Mutating a minibinder against Wolbachia YbeY

The starting design was a 94-residue minibinder that laid its third helix across the strands and a neighbouring helix of its target, the endoribonuclease YbeY from Wolbachia pipientis subsp. Culex pipiens. All structures and binding effects described here were computed, not measured.

Target sequence: MLEVSILDKRWHSITKDPQSFVLNIINASLKELKIDHYKPNISIALADDNLLHQLNLKFREIDKPTNVLSFPCEQLSSECDLGDIAIAVDTIERESHEYCISILTHTAHMLVHGLLHLLGYDHQKEDEEIIMKSLESKILALLEFEKEKYGR

Starting design: SKEEKKKELIKLVKEYEKALKKLGVKSPNPEELRKALESPDSDVDLFRIALSGKRRFKNFREDNPQLKDPNNPKAREANEILDKILELMEALMQ

The two are predicted to dock like this:
Amino acid sequence: MLEVSILDKRWHSITKDPQSFVLNIINASLKELKIDHYKPNISIALADDNLLHQLNLKFREIDKPTNVLSFPCEQLSSECDLGDIAIAVDTIERESHEYCISILTHTAHMLVHGLLHLLGYDHQKEDEEIIMKSLESKILALLEFEKEKYGR
Amino acid sequence: SKEEKKKELIKLVKEYEKALKKLGVKSPNPEELRKALESPDSDVDLFRIALSGKRRFKNFREDNPQLKDPNNPKAREANEILDKILELMEALMQ
């Protein structure tokens, strides 16, 4: 089950229906990854810099805002409980402007990125980064978003 | 206040567990949630608890046919308590 919480009204300025937008991206990503049949449980918080700053400081010990954070559950073989994703409208807006990427494309990319982290993908090693970037690009292309040429 | 909401949430979770016992259903993660709510926490810790809790409680209701029976008064009682829990969790996230 996918749960979307809209915690900042500016998300409605990004798209008319932020809940449907997020659900479409996450469901298509799960289908491309061939794990949709597990009916994974994910919470997505559409938030802001203030919240992500506090989360980043508390749980990563980094005293600054960030675009997306993922909080994986301890994996339970009998449960499809993946965890939580939080995403900041302020940072997404700034990065979209800085990188000359549409805000919808950048939001979609960060949601896919956050999902891959919930699934245990990482980008600390170059091999892992290449795999994550490839999956992100493939999913974005299937959803008809622009390819990220300047994405992180 | 967030402390008042936290105390009410603990109370409602205990009531929900009792209602689920009457229905013959095991509750989701009740002891872990109560312990997390009873410890000294920052506002961001309460946010994390509420975000995860909303997901887990909603999924539990969806996955349990006994809770979906509109003709069972025990299911209606449990769902009324859960609706209050979800409302408080949403308020804690704001």

At one end of that helix, binder V44 and F47 rested against target L55 and its neighbours. In the middle, binder L51 lay over the strands, and further along, binder K54, R55 and K58 paired with acidic target residues.

The first mutant, L51V, shortened the binder leucine that touched target S43, A45 and D84. Predicted binding deteriorated sharply versus the starting design. Valine reached only A45, and contacts shifted elsewhere, including loss of the salt bridge from binder D45 to target K58. The side chain was probably too small to fill the space over the strands.

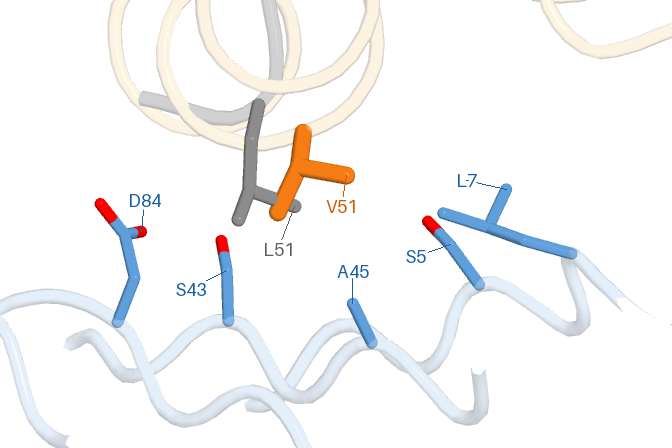
L51V near target S43, A45 and D84, with the old side chain gray, the new one orange and target residues blue. Only one of the repeated predictions is pictured each time, with dashes for its possible hydrogen bonds; some don't hold up in repeat predictions, and the text doesn't count them.

R55M+R56K changed two adjacent binder arginines. R55 had formed salt bridges with target D81 and D84 and hydrogen bonds to S43 and the G83 backbone, while R56 only grazed target C73 and D81. The binder ended up binding far worse in the prediction. No reliable bound arrangement emerged. Methionine's inability to replace that polar network was a likely cause, though the two mutations were not separated.

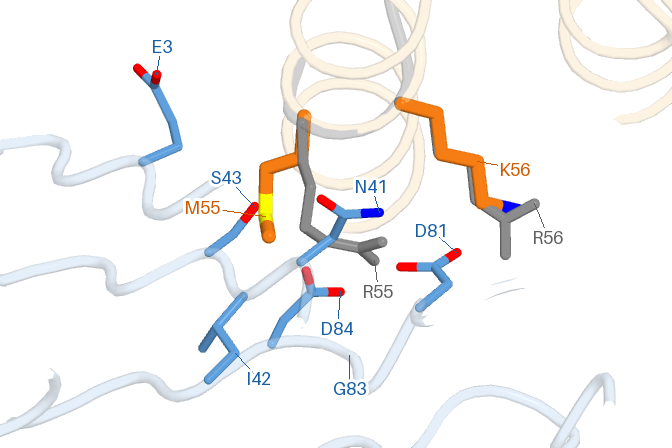
R55M+R56K laid onto the earlier design's pose, near target S43, D81, G83 and D84.

R55N altered only the arginine that bridged the two target aspartates. Relative to the starting design, it made a poorer predicted binder. Asparagine hydrogen-bonded to target S43 and the backbone of M1 and I42, but both salt bridges were gone. Neutral hydrogen bonds apparently could not make up for arginine's charge and reach.

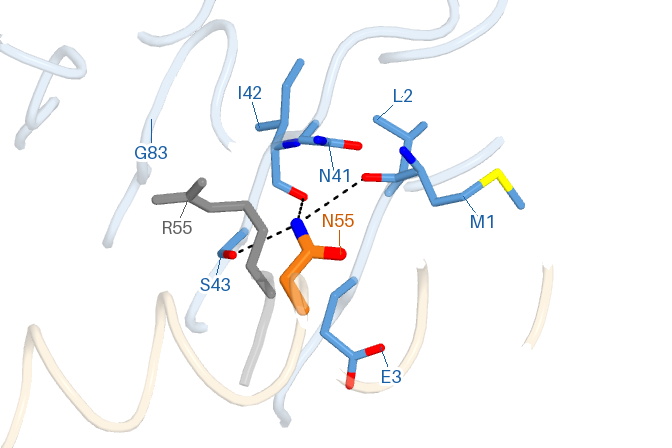
R55N among target M1, E3, I42 and S43.

K54R+R55L replaced the same arginine along with the binder lysine that paired with target E3. The modelled hold on the target loosened. R54 kept the E3 salt bridge, and the new leucine lay against target M1, N41, I42 and S43. The missing aspartate pairings were a plausible cause, although binder V44 and D45 also lost contacts with the target helix.

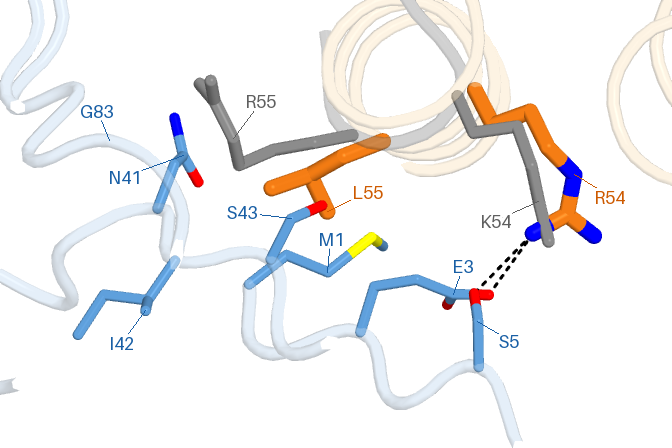
K54R+R55L beside target M1, E3, N41 and S43.

S42A changed a binder loop serine that had no lasting contact with the target. It pushed predicted binding steeply downward. Alanine made no steady contact either, but nearby binder V44 came away from target Q54 and L55. Small polar residues often stabilize the start of a helix, so the serine may have helped position this end of the interface.

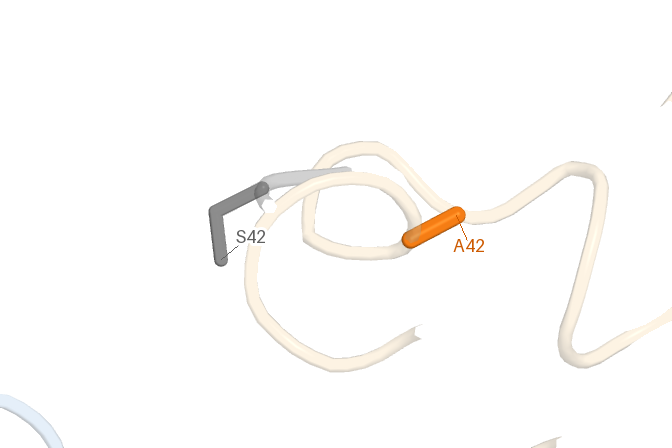
S42A with the old binder laid onto the new pose and no target residue close enough to draw.

R55V put a short, branched side chain in place of the arginine paired with target D81 and D84. Computed binding fell far below that of the starting design, and the mutant could not be placed on the target with confidence. Valine offered neither charge nor side-chain hydrogen bonds, and its low preference for helices may have added to the cost.

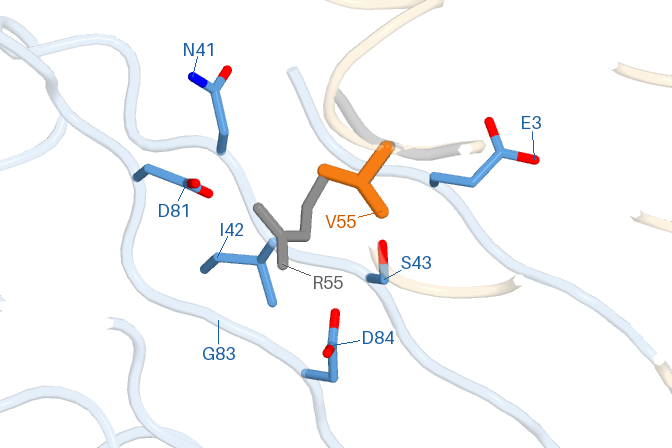
R55V laid onto the earlier design's pose, near target S43, D81 and D84.

In S52H+K58N, the binder serine had only brushed target D84, while the lysine had formed a salt bridge with target E3. The mutant was predicted to end up binding worse. Histidine hydrogen-bonded to target D84, asparagine hydrogen-bonded to E3, and binder R48 gained a salt bridge to D84. Losing the charge pair with E3 may have outweighed these gains, but the contacts did not settle the matter.

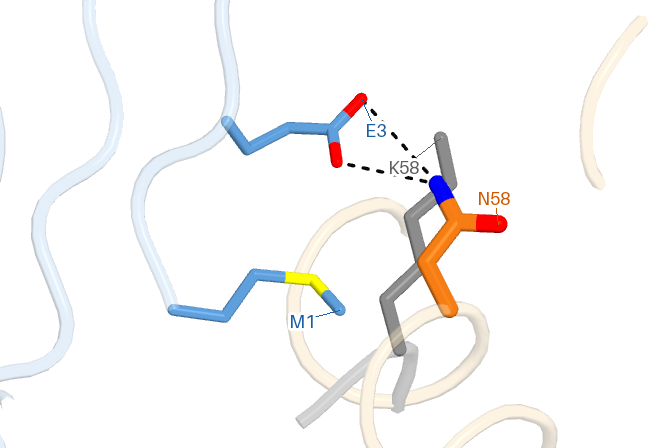
K58N next to target M1 and E3.

L51G+R56K removed the binder side chain lying on target S43, A45 and D84 and swapped the arginine at the edge of target C73 and D81. Relative to the starting design, this made a much poorer predicted binder, with no dependable placement. Glycine probably left a gap and made the helix more flexible, although a contribution from R56K could not be excluded.

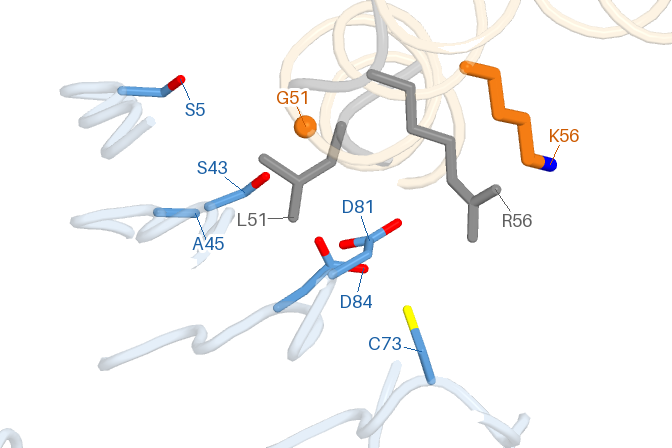
L51G+R56K with target S43, A45, C73, D81 and D84.

L51W put a large aromatic ring in place of that leucine over target S43, A45 and D84. The predicted hold on the target tightened, and this became the best design so far. Tryptophan kept all three contacts and extended to target F71, I85 and A86, while binder D41 gained a salt bridge to target K58. The ring seemed to fill space that smaller residues left open. L51W was carried forward.

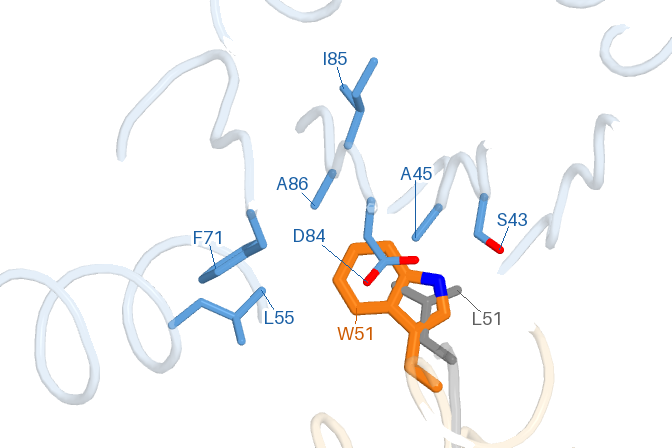
L51W against target S43, A45, F71, D84, I85 and A86.

F47L+K58Y changed the binder phenylalanine resting on target L7 and L51 and the lysine that touched target M1 and paired with E3. The pair drove expected binding far below the best design so far. With no trustworthy bound structure, the cause was uncertain. A smaller hydrophobic contact, a lost charge pair or both could have been responsible.

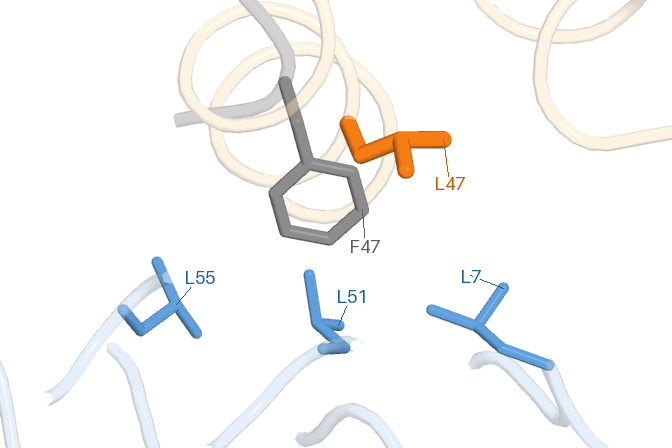
F47L near target L7, L51 and L55.

V44E+R48Y replaced the binder valine nestled against target Q54, L55 and K58, and the arginine that lay on target F59 and F71 while pairing with D84. Predicted binding deteriorated greatly versus the best design so far. Glutamate touched only Q54, and tyrosine met target L55, F59 and F71 without the salt bridge. Putting a charge at a largely nonpolar contact and removing one beside D84 could each have hurt.

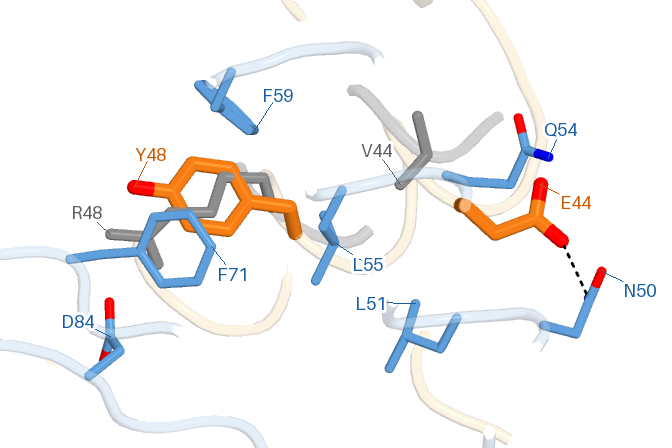
V44E+R48Y facing target Q54, L55, F59, F71 and D84.

N59G removed a binder side chain that touched and hydrogen-bonded to target N41. The binder ended up binding better in the prediction, and N59G joined L51W in the best design so far. Glycine only skimmed target M1 and N41, so the contacts did not explain the gain. A hydrogen bond in a model need not mean that a residue is helping overall.

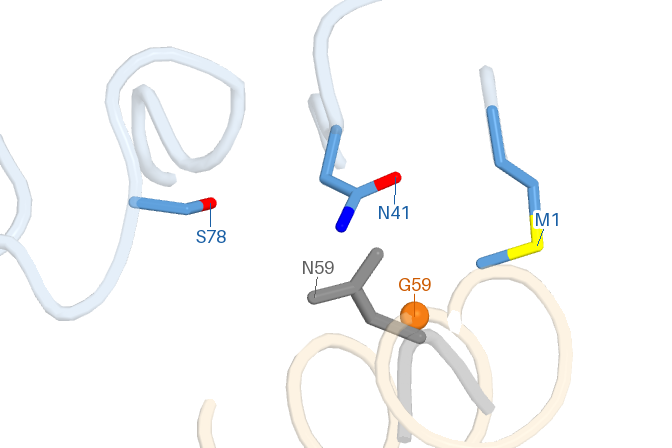
N59G near target M1, N41 and S78.

K54A trimmed away one of the two binder lysines paired with target E3. Relative to the best design so far, it made a far poorer predicted binder, for which no convincing bound position was found. Arginine had preserved this salt bridge earlier, whereas alanine could not, suggesting that the positive charge mattered even with binder K58 still present.

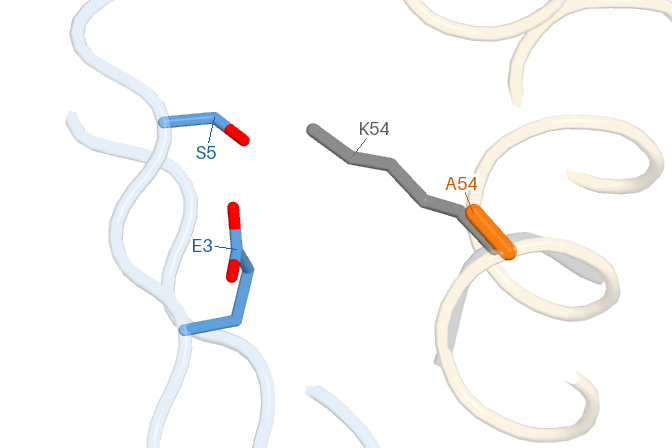
K54A laid onto the earlier design's pose, beside target E3 and S5.

W51S replaced the binder tryptophan, which by then hydrogen-bonded to target S43 and covered A45, F71, D84, I85 and A86. The computed hold on the target loosened drastically. Serine kept a hydrogen bond to S43 but none of the packing. As with valine at this position, the result pointed to a need for bulk.

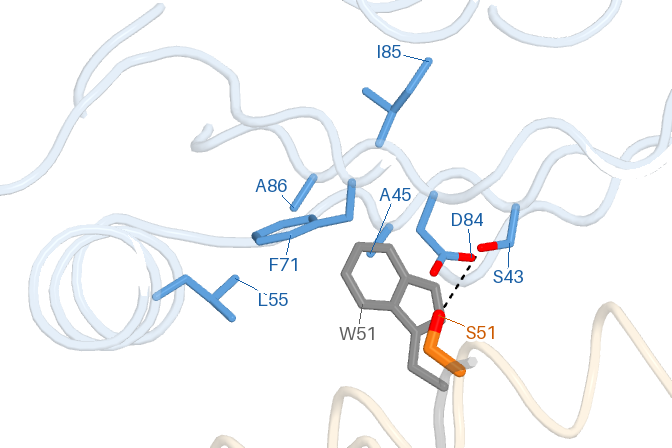
W51S with target S43, A45, F71, D84, I85 and A86.

S42D+A50V changed the binder's loop serine and an alanine in its third helix, neither in steady contact with the target. Together they pushed predicted binding upward from the best design so far, and both were kept. Aspartate formed a salt bridge with target K58, valine made no steady contact, and binder Q94 gained a hydrogen bond to the target I6 backbone. Unlike alanine at position 42, aspartate may have preserved serine's structural role while adding a charge pair, but neither mutation was tested alone.

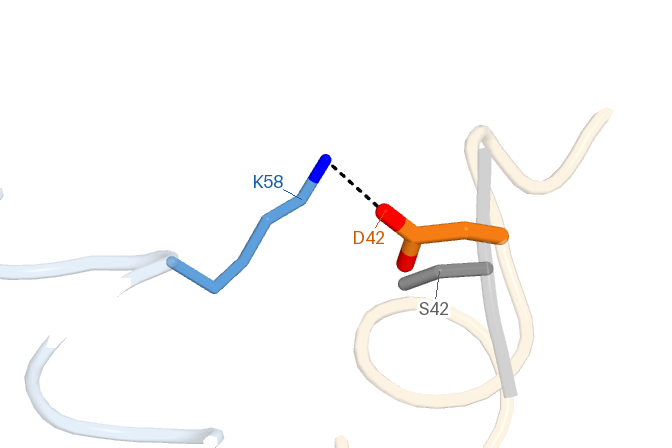
S42D beside target K58.

The overall best design was S42D+A50V+L51W+N59G, predicted to bind far better than the starting design and with a confidently modelled interface.

Final design: SKEEKKKELIKLVKEYEKALKKLGVKSPNPEELRKALESPDDDVDLFRIVWSGKRRFKGFREDNPQLKDPNNPKAREANEILDKILELMEALMQ

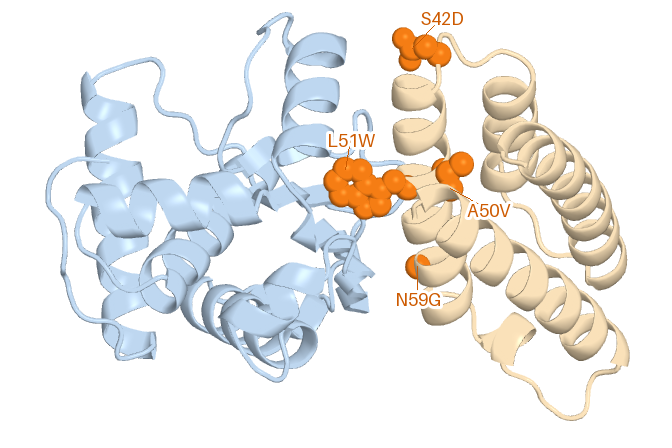
The whole final complex, with the target pale blue, the binder pale orange and side chains that differ from the start as orange spheres.

The predictions favored a binder helix with a large aromatic centre and positive charges on either side. Tryptophan was the best residue tried at binder position 51, covering the target strands around A45, F71 and A86. Position 55 called for arginine to reach target D81 and D84, and the favored designs kept binder K54 and K58 beside target E3 and binder R48 against target F59, F71 and D84. They also kept hydrophobic V44 and F47 against the target helix, although the evidence for binder positions 44, 47, 48 and 58 came only from paired mutations.

At the edges, the predictions favored an acidic binder loop, D41 and D42, facing target K58, with D42 tested only alongside V50, and they preferred glycine to asparagine at binder position 59. The changes to avoid in the binder were shrinking position 51, putting alanine at 42, and removing the positive charges that faced target E3, D81 and D84.